Interviewer: The target is a DUF736 domain-containing protein from Hyphomicrobiales: MATIGSFTATDNGFTGTIKTLNLYIKAKIVRSQRTSKGAPDFRVLTGDVEIGVGWQRQALDREHAYISVKLDDPSFRAPIYATLAPAQGDDELQLIWSRTLRRQGR

The starting binder is: SEEDIEELFELFLETQNEIMARADETGNDESYDEAFDEEEKRFAKEAKKRGFTKKDFDEFLRALA

Backbone model:
């Protein structure tokens, strides 16, 4: 697992940074109105460029919420999937990515 | 244990990635709701199959928060 970003809550979503070897950007996660069932709840922006979307989910215990984030841009070789979840305190969230070695058994 | 929690979190992320990639292939919004529902079911099923306890599961949920 790796923390690839750090965000704080705003009135309309979150603001923070995404940092990987190839990405070092300031980003905003802004709430958007769903237009259909399954549509994203958030857009991920850097400046005027949309680089991803997010869905708000309830954790399995139904007491906690997290955001499933997909980052995708023509410059990426493949989409980046991560989870935005509270880390500590009420005002910080971490964007968490994991590289998992493929296990046989699919 | 801490090893069990890390394994559960990695399984959660792996399951999310696989199911989300499949939803992307269909390209419609409704596939994402179905993918998230399937993710929860698959994760719970695999965790139970691997013998994780309710305590391990509760600790995992706190790690998400």
């Amino acid at each position: 697992m790796a923390t690839i970003g750090s965000f704080t809550a705003t009135d309309n979503g979150f603001t923070g940074t995404i940092k990987t070897l190839n990405l070092y950007i300031k980003a905003k996660i802004v709430r958007s109105q769903r237009t259909s069932k399954g549509a994203p709840d958030f857009r991920v922006l850097t400046g005027d460029v949309e680089i991803g979307v997010g869905w708000q989910r309830q954790a399995l215990d139904r007491e906690h919420a997290y955001i499933s984030v997909k980052l995708d841009d023509p410059s990426f070789r493949a989409p980046i999937y991560a989870t935005l979840a509270p880390a500590q305190g009420d005002d910080e969230l971490q964007l968490i990515w994991s590289r998992t070695l493929r296990r046989q058994g699919r | 244990s801490e090893e069990d929690i890390e394994e559960l979190f990695e399984l959660f992320l792996e399951t999310q990635n696989e199911i989300m990639a499949r939803a992307d292939e269909t390209g419609n919004d409704e596939s994402y709701d179905e993918a998230f529902d399937e993710e929860e079911k698959r994760f719970a099923k695999e965790a139970k199959k691997r013998g994780f306890t309710k305590k391990d599961f509760d600790e995992f949920l706190r790690a998400l928060a």

Designer: All structures and binding outcomes here are computed, not measured.

Interviewer: What does E7Q+F43K do to the starting design, our first reference?

Designer: Neither E7 in the binder's helix 1 nor F43 in helix 2 touches the target consistently. The mutant comes out behind in the prediction, with no reliable pose. Contacts don't explain this, though F43 may support the binder's own fold.

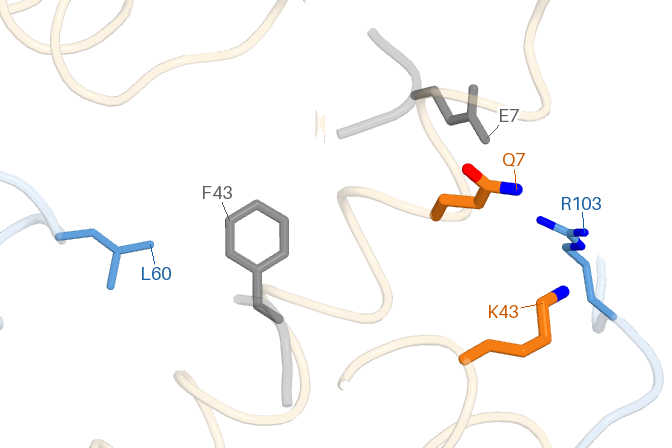
E7Q+F43K near target L60 and R103, with old side chains gray, new ones orange and target residues blue. Dashes in these pictures mark polar contacts in a single prediction; the description keeps to bonds found in a majority of the models.

Interviewer: And E10P?

Designer: E10, in helix 1, only grazes target M1 and S98. The change is predicted to be deleterious, and the pose becomes uncertain. Proline lacks a backbone hydrogen-bond donor and probably disrupts the helix.

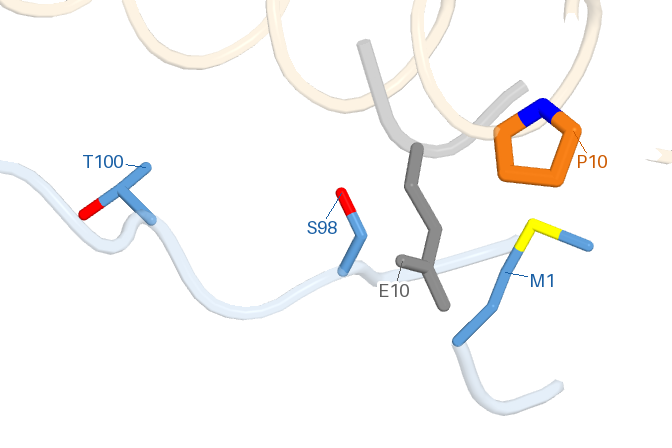
E10P beside target M1, S98 and T100.

Interviewer: What about A65S?

Designer: The binder's terminal alanine rests against target H64. Serine is predicted to be beneficial, making this the reference. It merely brushes target P86, while binder D33 switches its salt bridge from target R34 to K37. The contacts offer no clear reason for the gain.

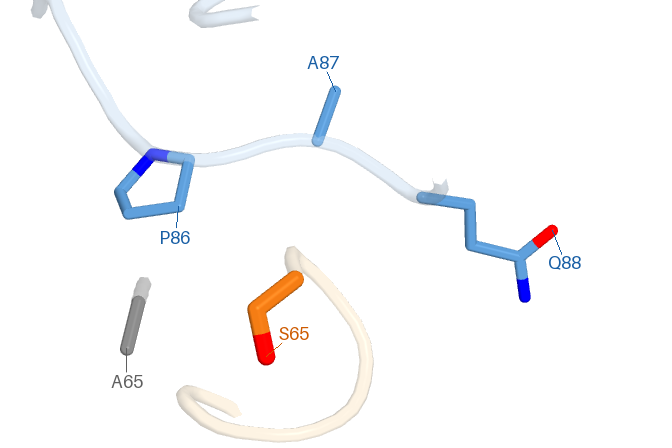
A65S with target P86, A87 and Q88.

Interviewer: How does D24G+E39R fare?

Designer: Binder D24 forms a salt bridge with target K70 and a hydrogen bond with Y81, while E39 skims target Y66. The pair is predicted to be neutral, so the reference stays. Glycine loses those bonds, but R39 hydrogen-bonds to target Y66, and binder D33 and D37 pair with target R57. Gains may offset losses.

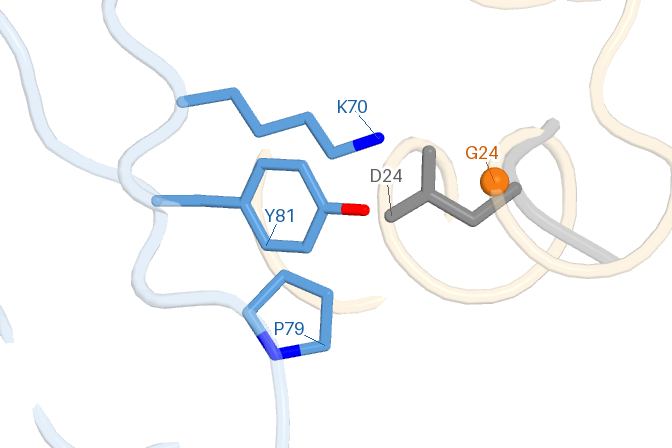
D24G near target K70, P79 and Y81.

Interviewer: And E14Q+F36L?

Designer: E14 lightly touches target S98 and R99, and F36, in helix 2, lies against target W55, R57 and S68. This mutant comes out ahead in the prediction and becomes the reference. Q14 reaches target L101, L36 keeps only R57, and binder Q16 shifts a hydrogen bond from target S68 to Y66. Uncharged glutamine may suit the leucine neighbor, but either change could be responsible.

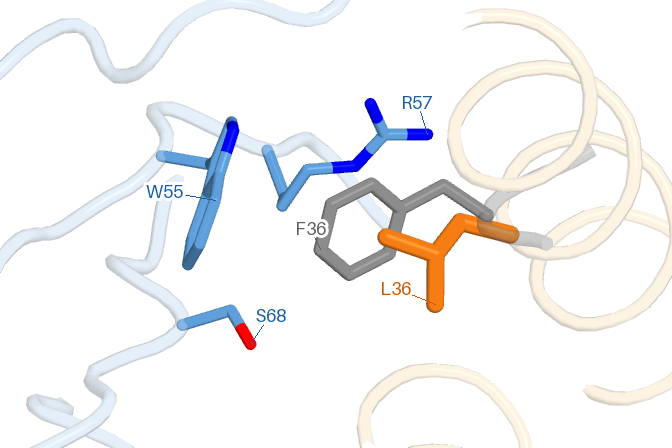
F36L with target W55, R57 and S68.

Interviewer: What happens with E30K+F43V?

Designer: In the reference, E30 touches target K37, and F43 touches target A59 and L60. The mutant is predicted to bind far worse, and no dependable pose emerges. Lysine may repel target K37, while valine offers less nonpolar surface and favors helices less.

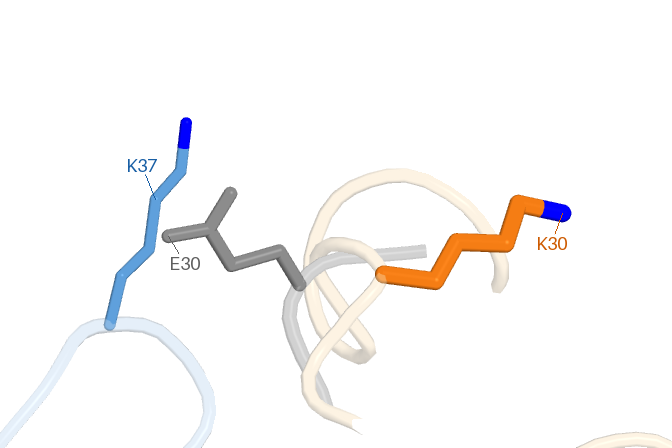
E30K beside target K37.

Interviewer: What about L36F+R62K?

Designer: L36 contacts target R57, and R62, in helix 3, contacts target Q88. Together the changes are predicted to be harmful. F36 regains target W55 and S68, but K62 finds no stable partner. The binder shifts, and its L13 and Q16 lose target T83 and Y66 respectively, which may outweigh the ring's contacts.

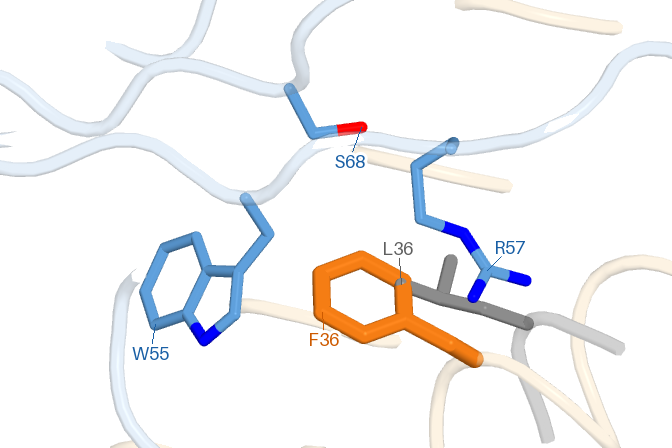
L36F among target W55, R57 and S68.

Interviewer: And L36F alone?

Designer: Again the leucine starts against target R57, and again the mutant falls behind in the prediction. The ring touches target W55, R57 and S68, the pose moves, and the binder loses its hydrogen bond to target Y66. Leucine apparently fits this background better, so R62K isn't needed to explain the previous result.

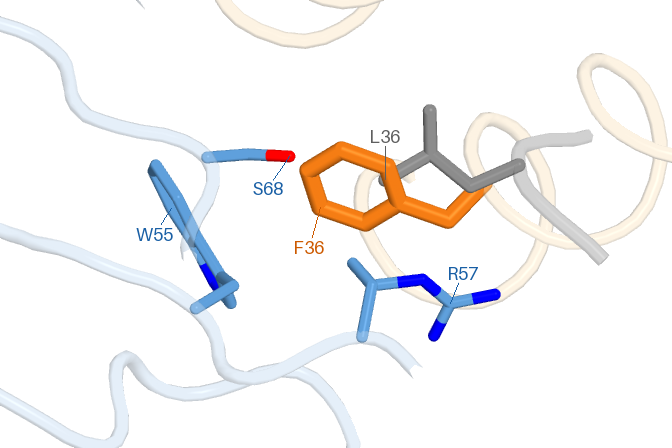
L36F alone, with target W55, R57 and S68.

Interviewer: How about L36F+L61Y?

Designer: Besides L36 on target R57, we have L61 in helix 3, touching target A85 and making a backbone hydrogen bond to Q94. This pair is predicted to bind better and is the new reference. In a shifted pose, F36 meets target W55 and R57, and Y61 meets A59 and Y66. Since L36F alone is unfavorable, tyrosine probably makes the difference, perhaps by settling helix 3 against that patch.

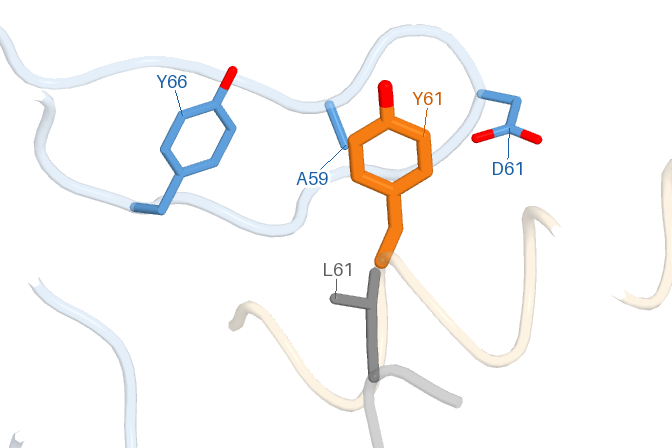
L61Y with target A59, D61 and Y66.

Interviewer: What does F9M+E39L+R62K do?

Designer: F9 sits against target M1 and I96, E39 now has a salt bridge to target R57, and R62 grazes target H64. The trio is predicted to be helpful and is carried forward. M9 and K62 keep those contacts, L39 brushes target Y66, and binder D33 takes up R57. Binder L13 also gains target I96. Flexible methionine may let helix 1 settle, though no change is isolated.

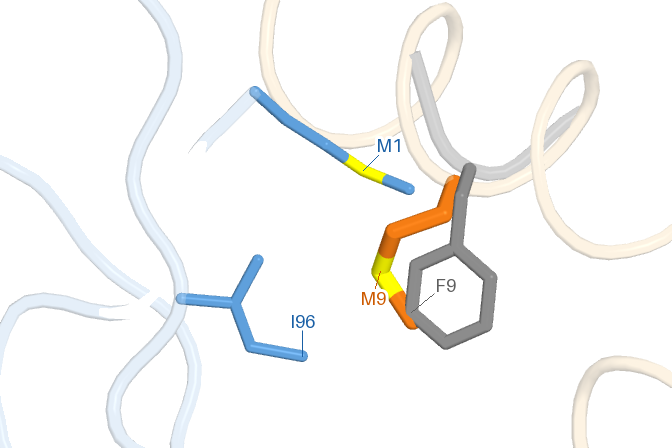
F9M against target M1 and I96.

Interviewer: And D24E+Y32F+D33I?

Designer: D24 bonds to target K70 and Y81. Y32 touches target W55 and hydrogen-bonds to K70, while D33 forms salt bridges with target K37 and R57. The prediction puts this mutant far behind. E24 preserves its bonds, but F32 lacks the hydroxyl for K70, and I33 cannot pair with a charge. Those polar losses are the likely cost.

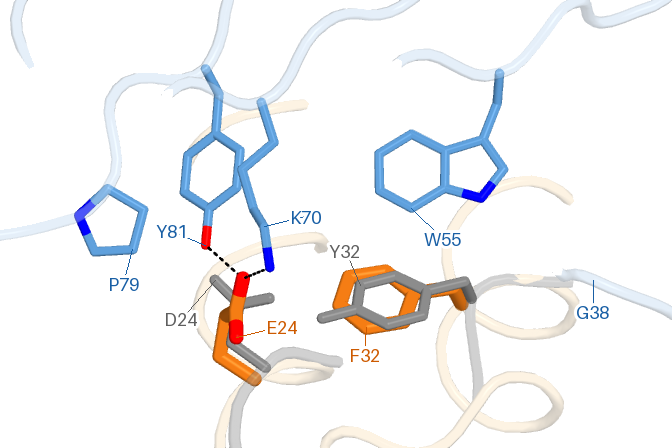
D24E and Y32F with target G38, W55, K70, P79 and Y81.

Interviewer: What about Y61W+L64F?

Designer: Y61 touches target A59, H64 and Y66, and L64 touches target Y66 and T83. The pair is predicted to be strongly deleterious. W61 loses H64, F64 trades T83 for A85, and binder D33's salt bridge to target R57 disappears. The larger rings may crowd this surface and disturb neighboring helix 2.

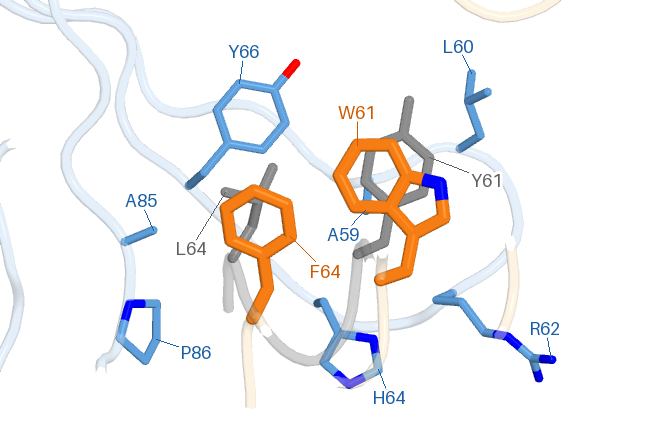
Y61W+L64F near target A59, L60, R62, H64, Y66, A85 and P86.

Interviewer: How does E40G+A44Q turn out?

Designer: E40 lies against target A59, L60 and Y66, hydrogen-bonding to Y66 and the L60 backbone. A44 has no lasting contact. The mutant comes out ahead in the prediction, so it becomes the reference. G40 hardly touches target L60, but Q44 leans on it, and binder L39 settles against target Y66. Removing a partly buried charge may help, as may glutamine's reach.

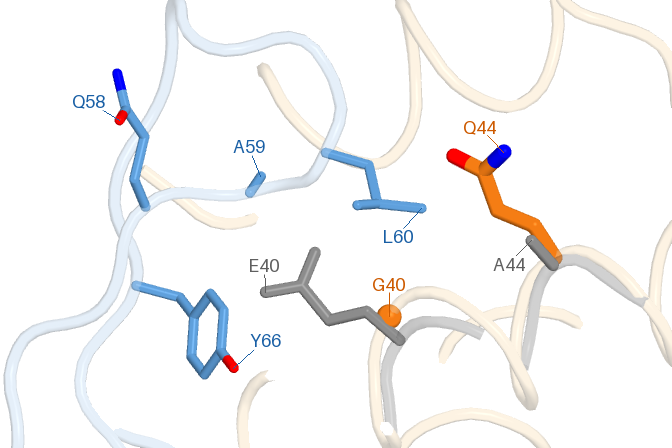
E40G+A44Q with target Q58, A59, L60 and Y66.

Interviewer: And M20D+L64V?

Designer: M20, in helix 1, spans target W55 and Y81, while L64 rests on target Y66. Predicted binding is much worse. D20 retains only Y81, and V64 touches target A85 instead of Y66. A short, charged side chain probably suits these aromatic rings poorly, though valine may share the blame.

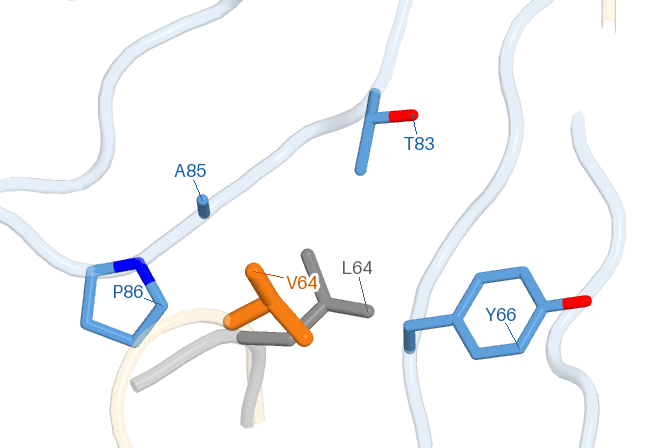
L64V near target Y66, T83, A85 and P86.

Interviewer: What happens with E6W+L13S+Y61G?

Designer: E6 touches target M1, L13 touches target M1, I96 and S98, and Y61 touches target A59, D61 and H64. The combination is predicted to be very harmful. W6 keeps M1, but S13 and G61 make only glancing contacts, and binder E10 and Q14 lose hydrogen bonds to target S98. Shrinking these side chains likely leaves gaps in separate patches.

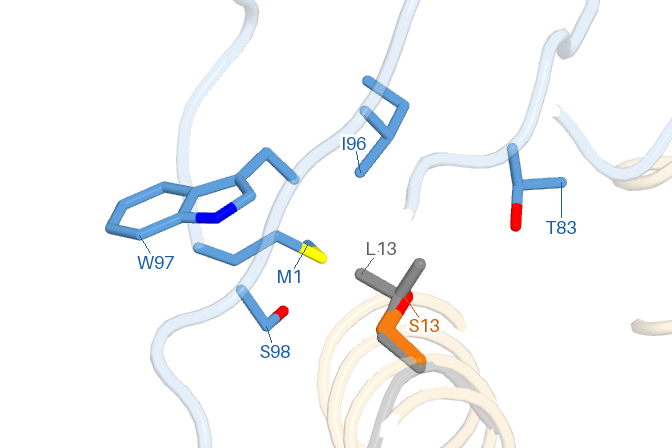
L13S with target M1, T83, I96, W97 and S98.

Interviewer: And M20T+D29F?

Designer: M20 lies across target W55 and Y81. D29 hydrogen-bonds to target S36 and touches G38 and A39. This mutant lands far behind in the prediction. F29 adds target P40 but loses the hydrogen bond, and T20, like aspartate, misses W55. That suggests position 20 needs length, although neither replacement appears alone.

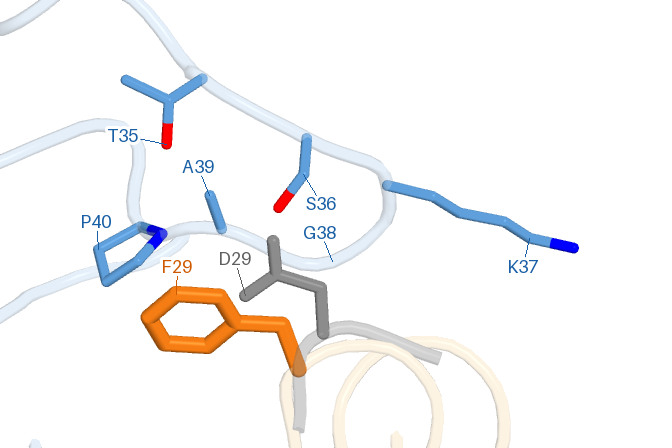
D29F beside target T35, S36, K37, G38, A39 and P40.

Interviewer: What about F12L+K62L?

Designer: F12 leans on target Y66, and K62 skims target H64. The mutant is predicted to bind much worse. Both leucines keep those contacts, yet binder D33 and D37 lose their salt bridges to target R57. Leucine may support the arrangement around Y66 less well than a ring, but local contacts leave the cause unclear.

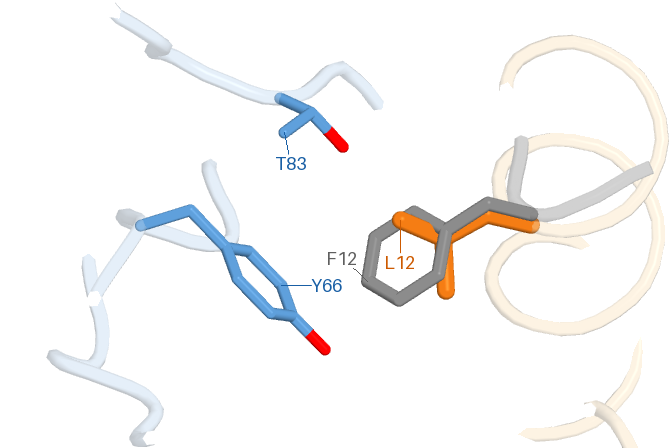
F12L near target Y66 and T83.

Interviewer: Which design is best overall?

Designer: The reference carrying F9M+E14Q+E39L+E40G+A44Q+L61Y+R62K+A65S, with F36 restored. It comes out far ahead of the start in the prediction, with a confidently modelled interface.

Its sequence is: SEEDIEELMELFLQTQNEIMARADETGNDESYDEAFDELGKRFQKEAKKRGFTKKDFDEFYKALS

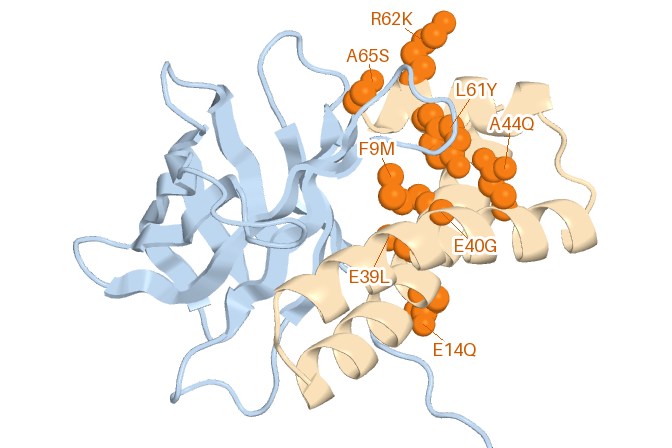
The final complex, with the target pale blue, the binder pale orange and side chains that differ from the start as orange spheres.

Interviewer: What does this target want from a binder?

Designer: The predictions favor substantial nonpolar side chains on helix 1: M9 and L13 at target M1, F12 at target Y66, and a long M20 across target W55 and Y81. Around them, binder E10, Q14, Q16 and N17 hydrogen-bond to the target's strand and terminal loop.

On helix 2, they favor Y32 reaching target W55 and K70, D29 bonding to target S36, and acidic residues at 33 and 37 facing target R57. F36 works alongside Y61, whereas leucine is preferred without that tyrosine. Binder L39 and L64 cover target Y66, and Q44 meets target L60. Binder D24's salt bridge seems less essential, at least with E39R present.

They disfavor proline within helix 1 and, judging from combined changes, shrinking binder positions 13, 20, 43 or 61, enlarging 61 and 64 together, or removing the polar groups that face target K37, K70 and R57.